The target is an organic solvent tolerance-like N-terminal domain-containing protein from Gammaproteobacteria.

Target sequence: MLYRLFFLLLPFFVFSQEYEIKSSSVEIDTDSNKLIYTGDVVFSSDDVTFEADRLVILQENEEFIAVGTPIKLTYIENGETILGVSSNLKMISGIIELYNDAQLIRSDTKIISESIKINLNND

Starting minibinder sequence: EEEKKELFPLPLKIKYDGKTINAILRLDEDGNLTLDIDESDKESAEDIVQKVLSRFGPHLPGFRAKDKKLLFKYNEDKNRWNVSVQ

Predicted complex (target, then binder):
Amino acid sequence: MLYRLFFLLLPFFVFSQEYEIKSSSVEIDTDSNKLIYTGDVVFSSDDVTFEADRLVILQENEEFIAVGTPIKLTYIENGETILGVSSNLKMISGIIELYNDAQLIRSDTKIISESIKINLNND
Amino acid sequence: EEEKKELFPLPLKIKYDGKTINAILRLDEDGNLTLDIDESDKESAEDIVQKVLSRFGPHLPGFRAKDKKLLFKYNEDKNRWNVSVQ
């Protein structure tokens, strides 16, 4: 009956369980445990929204991998809307990495980098 | 409701146990959700629908993860699957 409790603490608690994805088509690959969304992809949760051309979910660790031309991301930090732009996105455990021509735009500030990490856990 | 109409028809490709089938989720005239699977895949369809789509249904476009279960029931008169949310 007693299990190693360490495995019960794999937390996706910070990342909302409620999200919605829109796309033009979907592939469900149970052999490789992937969901693949293609065409005008929109991911929406309470914390973040992004648009992409393609989104892959690796179900084993709930890792999100997206590509776009560009990806456009929006999230709220302290009541401020922040815009992100990049060619690629990876999200796991509430940490988002925008990479390849990444930009982050708030109010009157723009950050440009090869890679930008957004930690949704910190708010 | 208008948002769901824009999502359909939704092509699905399903890979399960070395098999691939193509399906389409549709909204009918009455706003009911149906699943079309080609007749040549009918023998595989029951297994795939029950083992795959009921598990992955909340992750399909137009659904939220809190939609706990999609229920699929074959309609023999129309030769298609009726889809409902529990």

All structures and binding outcomes described here are computational predictions, and none comes from an assay.

Trial 1 makes the binder swaps Leu12→Lys/Lys15→Arg/Lys66→Leu, and the modelled interface deteriorates sharply. In the starting design, the binder's first strand pairs with a target strand: Leu12 rests on target Val26, and Lys15 forms a salt bridge with target Glu27. Loop residue Lys66 lies against target Glu18. The variant has no reliable placement on the target, so we cannot tell which swap is responsible.

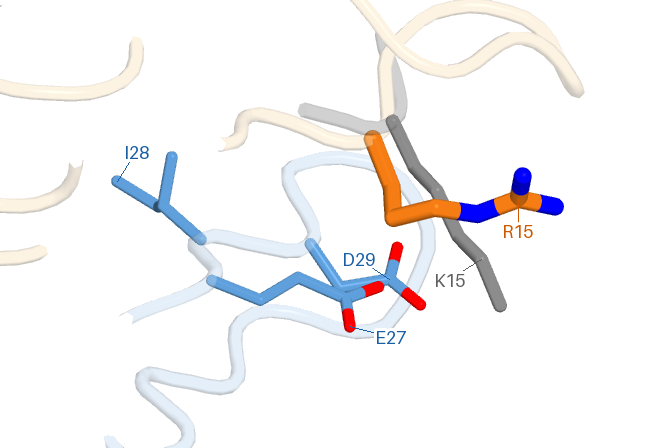
Lys15→Arg near target Glu27, Ile28 and Asp29, with the old side chain gray, the new one orange and target residues blue. Here and below, any dashes link polar atoms that lie close in one sampled model; a bond that most other predictions lack is treated as absent in the text.

In trial 2, Ile14→Leu/Lys15→Leu/Pro61→Met, the modelled interface also deteriorates severely, again leaving the binding geometry uncertain. Ile14 only grazes target Ile28, whereas Pro61 sits against target Lys22, Val26 and Tyr37. Leucine at 15 puts a hydrocarbon where lysine meets the target's acidic Glu27 and Asp29, a plausible contributor.

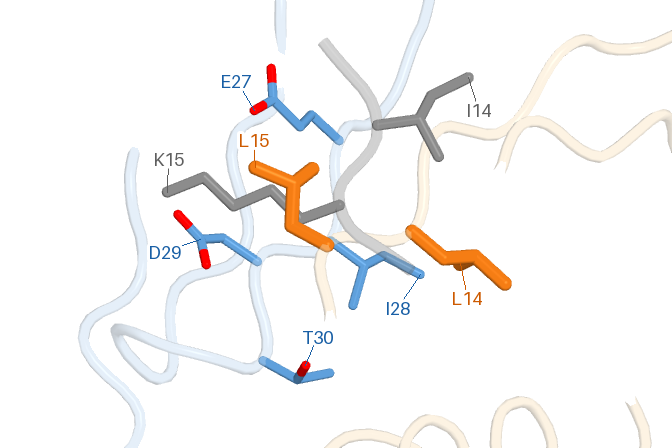
Lys15→Leu/Ile14→Leu beside target Glu27, Ile28, Asp29 and Thr30.

Trial 3 introduces Pro9→Arg/His59→Tyr. The modelled interface improves, and this becomes the best design so far. Position 9 has no lasting target contact either way. In the binder's helix, His59 touches target Leu35 and hydrogen-bonds to target Tyr19. Tyrosine instead nestles among target Tyr19, Leu35, Ile57, Gln59 and Glu62, hydrogen-bonds to Glu62 and keeps a backbone hydrogen bond to target Tyr37. Its larger ring and polar tip probably suit this mixed surface, although the binder also repositions, bringing its Leu60 onto target Ile28.

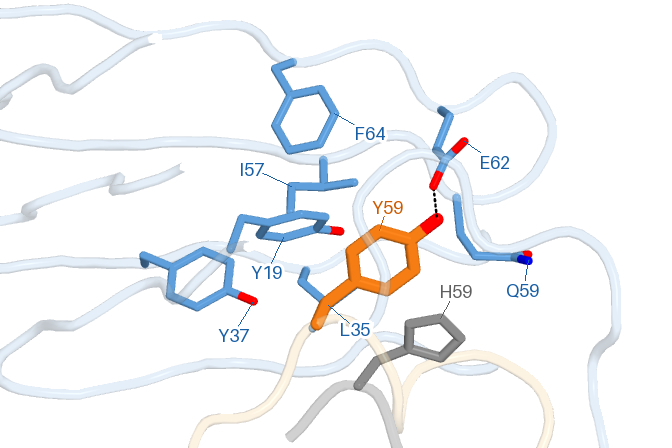
His59→Tyr among target Tyr19, Leu35, Tyr37, Ile57, Gln59 and Glu62, with the old binder laid onto the new pose.

With Phe56→Trp/Tyr59→Phe in trial 4, the modelled interface deteriorates. Tryptophan covers the same target patch as Phe56: Ile28, Thr30, Asn33, Leu35 and Gln59. Phe59, lacking the hydroxyl, retains only target Leu35 and the backbone bond to Tyr37 as the binder shifts. This suggests that an aromatic ring alone is insufficient at 59.

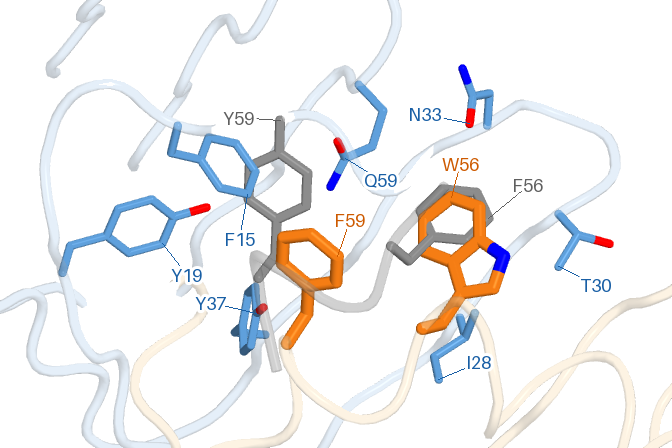
Phe56→Trp/Tyr59→Phe near target Tyr19, Ile28, Thr30, Asn33, Tyr37 and Gln59.

Trial 5 combines Leu7→Lys/Tyr59→His/Gly62→Arg, and the modelled interface deteriorates. Position 7 stays clear of the target, and Arg62 merely brushes target Glu20. His59 hydrogen-bonds to target Tyr19 and Gln59 but gives up Ile57 and Glu62, so the shorter side chain probably fills this site less well.

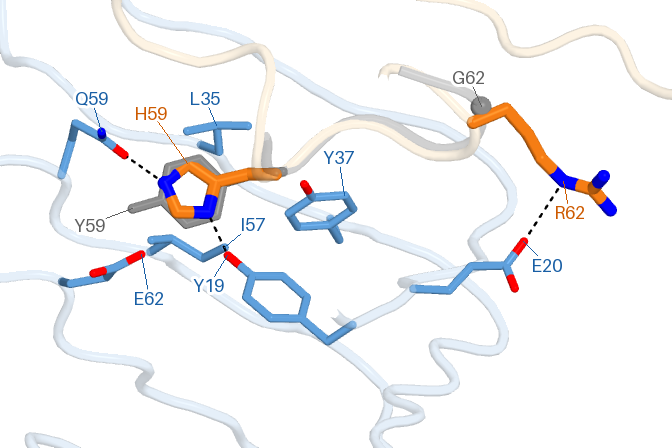
Tyr59→His/Gly62→Arg near target Tyr19, Glu20, Leu35, Ile57, Gln59 and Glu62.

Leu10→Thr/Lys15→Gln/Ser54→Trp, in trial 6, makes the modelled interface deteriorate greatly. Threonine loses the contact that Leu10 makes with target Ser25 and Val26. Gln15 preserves the backbone pairing with target Ile28 and Thr30, but replaces the salt bridge to Glu27 with a hydrogen bond. Trp54 just skims target Leu8. Both the lost packing and the lost charge could matter.

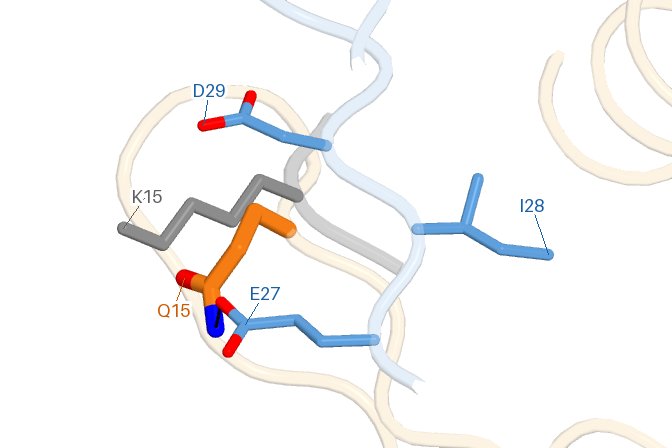
Lys15→Gln beside target Glu27, Ile28 and Asp29.

Trial 7 tests Lys13→Pro/Glu46→Leu, and the modelled interface deteriorates steeply. Position 46 makes no persistent contact. Lys13 lies against target Glu27 and forms backbone hydrogen bonds with target Val26 and Ile28; proline keeps only the Ile28 bond. Binder Pro11 loses its bond to Val26 too. Proline has no amide hydrogen to donate, which likely unzips this part of the strand pairing.

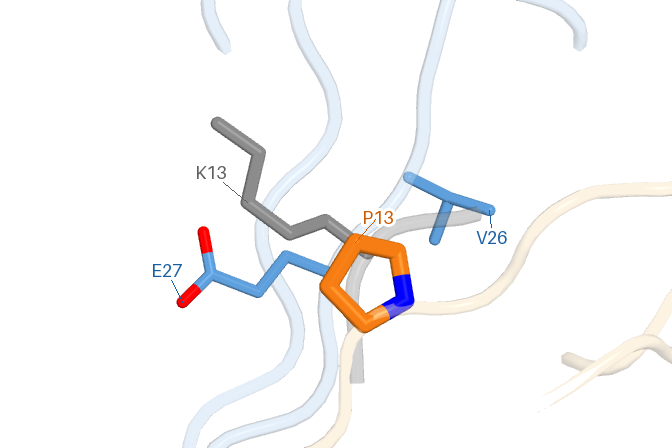
Lys13→Pro beside target Val26 and Glu27.

Trial 8 brings Leu10→Phe/Ala65→Arg/Phe72→Leu, with a large deterioration of the modelled interface. Positions 65 and 72 remain off the interface. Phe10 keeps target Val26 but loses Ser25, and the binder moves, breaking its Pro11 backbone bond and Lys15 salt bridge. The rigid ring may fit poorly here, though an effect on the binder's own fold is also possible.

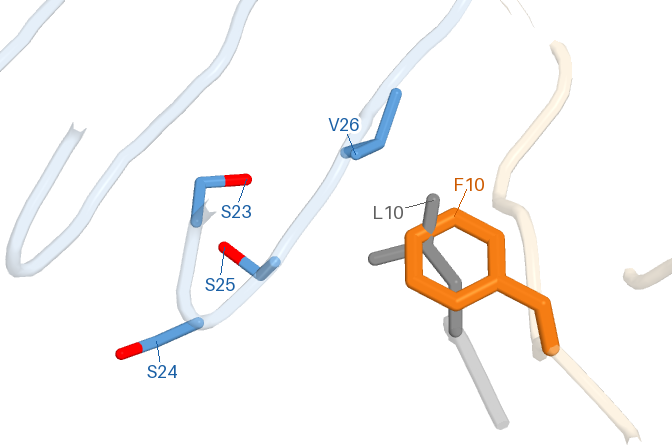
Leu10→Phe beside target Ser23, Ser24, Ser25 and Val26.

After Lys42→Ser/Ser54→Leu in trial 9, the modelled interface is essentially unchanged, and the swaps are not kept. Neither helix position engages the target before or after. Elsewhere, binder Tyr16 gains contact with target Thr30, while binder Gly18 loses a backbone hydrogen bond to target Asp31.

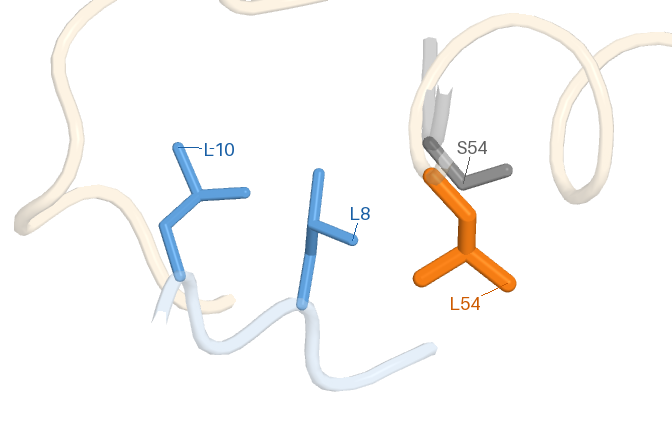
Ser54→Leu with target Leu8 and Leu10.

Trial 10 applies Leu10→Ala/Glu46→Met/Pro58→Leu, and the modelled interface deteriorates. Alanine only grazes the target's Ser23 to Ser25 stretch and no longer reaches Val26. Leu58 loses proline's faint contact with target Tyr19, while Met46 adds none. A methyl group is probably too small to replace Leu10.

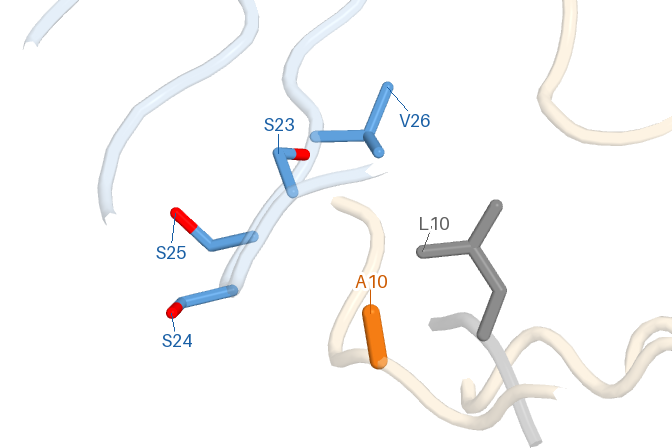
Leu10→Ala beside target Ser23, Ser24, Ser25 and Val26.

In trial 11, Ile14→Val/Lys69→Tyr/Leu70→Thr, the modelled interface deteriorates. Valine brushes target Ile28 and Thr30 just as isoleucine does, and positions 69 and 70 have no regular target partner. The contacts do not explain this result.

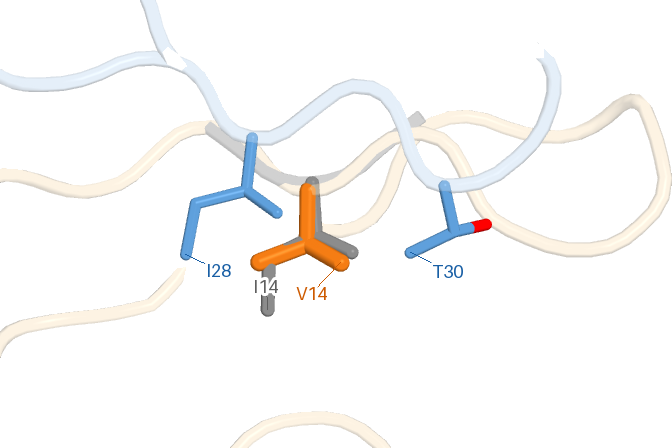
Ile14→Val near target Ile28 and Thr30.

Trial 12 pairs Asp17→Asn/Tyr59→His. The modelled interface deteriorates substantially. Asn17 keeps the loop's backbone hydrogen bond to target Asp31. His59 hydrogen-bonds to target Tyr19, Gln59 and Glu62, yet loses Ile57 and the backbone bond to Tyr37 as the binder shifts. Polar bonds apparently cannot replace tyrosine's broad packing, although Asn17 may share responsibility.

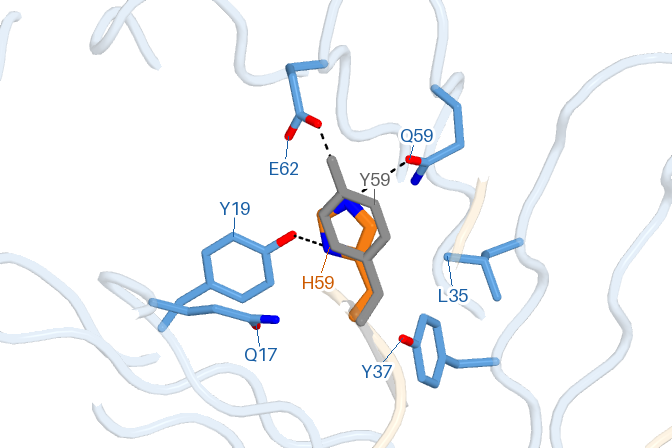
Tyr59→His among target Tyr19, Leu35, Tyr37, Gln59 and Glu62, with the old binder laid onto the new pose.

With Phe56→Gly/Tyr59→Leu/Phe72→Ile in trial 13, the modelled interface deteriorates drastically. Glycine vacates the patch around target Ile28 and Leu35, Leu59 touches only target Tyr37, and position 72 still has no partner. The repositioned helix finds other contacts, such as binder Lys51 with target Thr30, but these seem a poor exchange for its aromatic anchors.

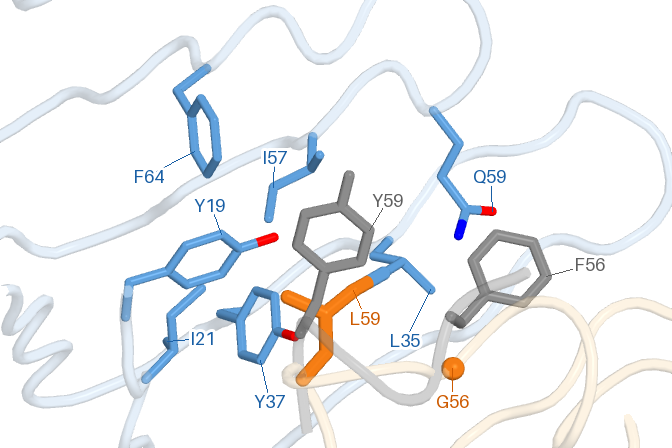
Tyr59→Leu/Phe56→Gly near target Tyr19, Leu35, Tyr37, Ile57 and Gln59.

Trial 14 makes Glu39→Val/Phe56→Tyr/Tyr74→Phe. The modelled interface improves, and these swaps join those of trial 3 in the best design so far. Tyr56 preserves phenylalanine's packing and adds a hydrogen bond to target Asn33. Val39 stays clear of the target, and Phe74 only skims target Leu2. A hydroxyl meeting the polar rim of a greasy patch is the likeliest explanation, though the swap is not tested alone and the binder also shifts.

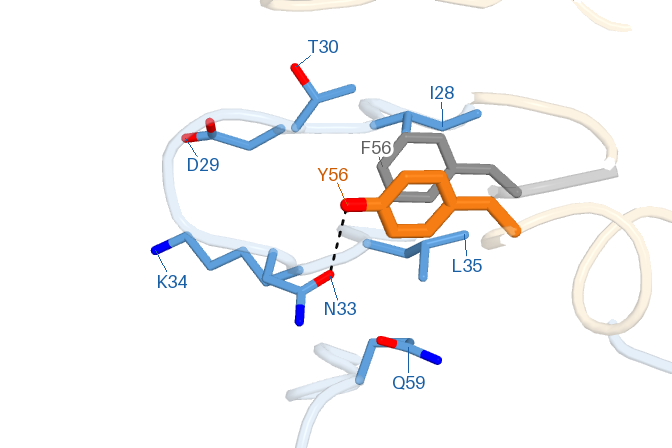
Phe56→Tyr among target Ile28, Thr30, Asn33, Leu35 and Gln59.

Pro58→Tyr/Lys69→Arg/Phe72→Leu, in trial 15, causes the modelled interface to deteriorate. Position 58 trades target Phe15 for Tyr19, Leu72 loses light contact with target Arg4 and Phe6, and Arg69 finds no partner. The binder moves, and its Asp17 loses the backbone bond to target Asp31, which may outweigh the contacts gained.

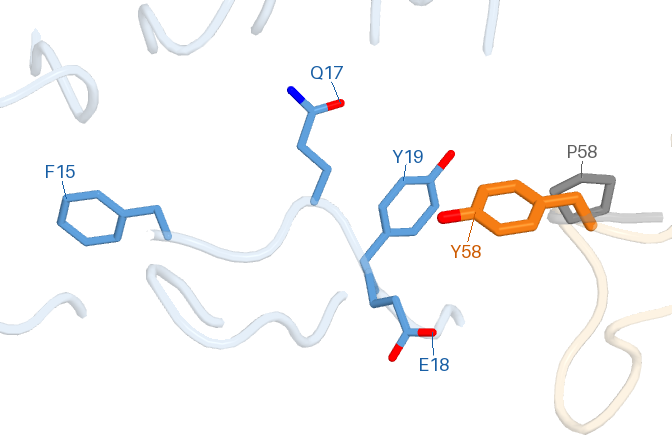
Pro58→Tyr near target Phe15, Gln17, Glu18 and Tyr19.

Trial 16 uses Leu12→Phe/Glu46→Met/Leu71→Phe, and the modelled interface deteriorates heavily. Phe12 extends from target Val26 to Ile28, while binder Leu60 loses Ile28, perhaps crowded out by the ring. Met46 and Phe71 settle against target Phe6 and Phe7, respectively. Added hydrophobic contact is therefore no guarantee of stronger predicted binding.

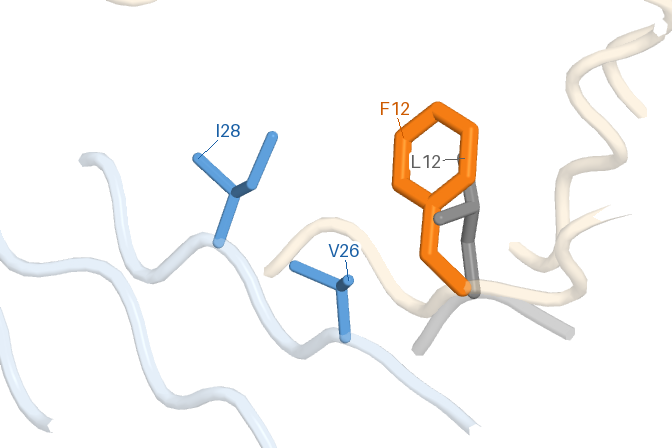
Leu12→Phe beside target Val26 and Ile28.

In trial 17, Tyr16→Arg/Tyr59→Asn/Leu70→Val, the modelled interface deteriorates. Arg16 grazes target Thr30 and Asp31 as tyrosine does, and Val70 loses a faint contact with target Leu8. Asn59 touches target Leu35 and hydrogen-bonds to Tyr19, but appears too short to reach Ile57 or Glu62. The accompanying shift also brings binder Asp17 near target Asp31, a potentially repulsive pairing.

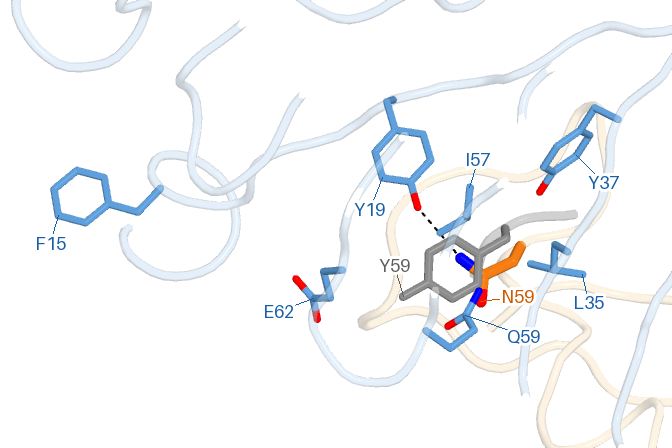
Tyr59→Asn among target Tyr19, Leu35, Tyr37, Ile57, Gln59 and Glu62.

Trial 18 introduces Leu53→Phe/Asn75→Asp/Ser84→Lys. The modelled interface improves, making this the best design so far. None of these positions holds a lasting contact with the target, before or after, so the contacts leave the gain unexplained.

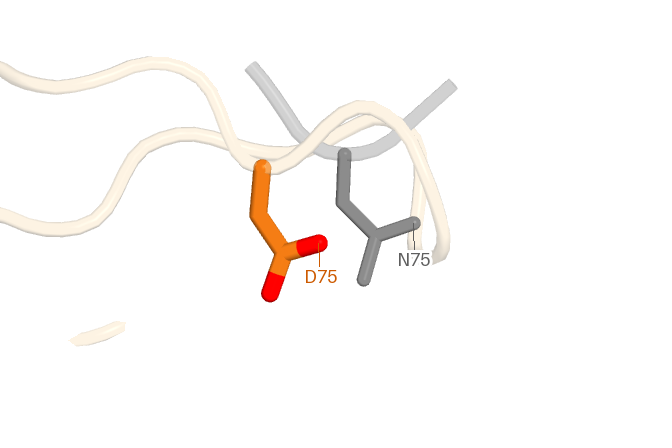
Asn75→Asp, with no target residue close enough to be drawn.

With Leu10→His/Arg55→His/Ala65→Ile in trial 19, the modelled interface deteriorates sharply. His10 keeps target Ser25 and Val26 and hydrogen-bonds to the backbone of target Ser23. His55 turns a glancing contact with target Gln59 into a backbone hydrogen bond, and Ile65 meets target Phe12. The binder shifts, but these added contacts offer no clear reason for the decline.

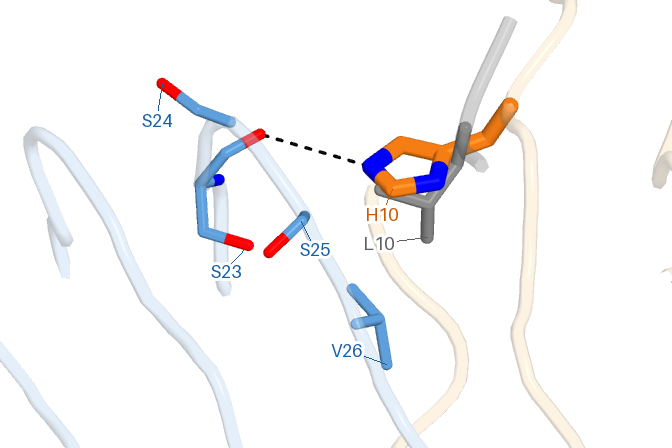
Leu10→His beside target Ser23, Ser24, Ser25 and Val26.

The best design overall comes from trial 18 and carries Pro9→Arg/Glu39→Val/Leu53→Phe/Phe56→Tyr/His59→Tyr/Tyr74→Phe/Asn75→Asp/Ser84→Lys. Its modelled interface is greatly improved over the start and is predicted with confidence.

Final sequence: EEEKKELFRLPLKIKYDGKTINAILRLDEDGNLTLDIDVSDKESAEDIVQKVFSRYGPYLPGFRAKDKKLLFKFDEDKNRWNVKVQ

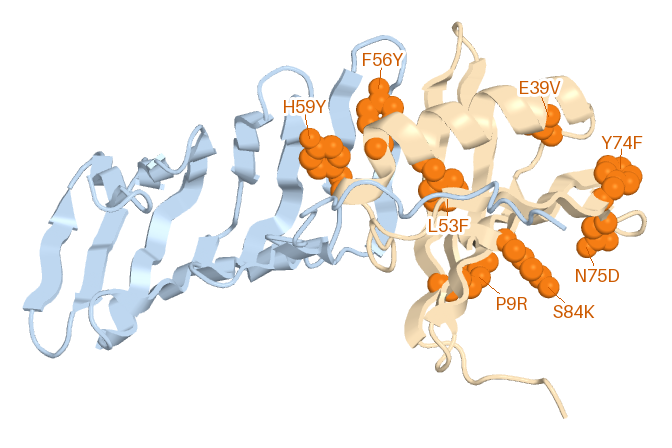
The whole final complex, with the target pale blue, the binder pale orange and side chains that differ from the start as orange spheres.

For this target, the predictions favor a binder strand paired with the target's Val26 to Thr30 segment. Binder positions 11, 13 and 15 supply the backbone hydrogen bonds, and loop positions 17 and 18 continue them to target Asp31. Along that strand, they favor leucine at 10 and 12 against target Val26, and lysine at 15 opposite target Glu27.

On the helix, the predictions favor tyrosine at both 56 and 59, each combining ring packing with a hydrogen bond. Binder Tyr56 covers target Ile28 and Leu35 and bonds to Asn33. Binder Tyr59 spans target Tyr19, Leu35 and Ile57 and bonds to Glu62. Beside them, binder Leu60 rests on target Ile28.

The predictions disfavor proline at 13, extra bulk at 12, removing the ring at 56, and every replacement tried for Leu10, Lys15 or Tyr59. Because the swaps always come in groups, the best-supported preferences are those that recur across trials, above all tyrosine at 59.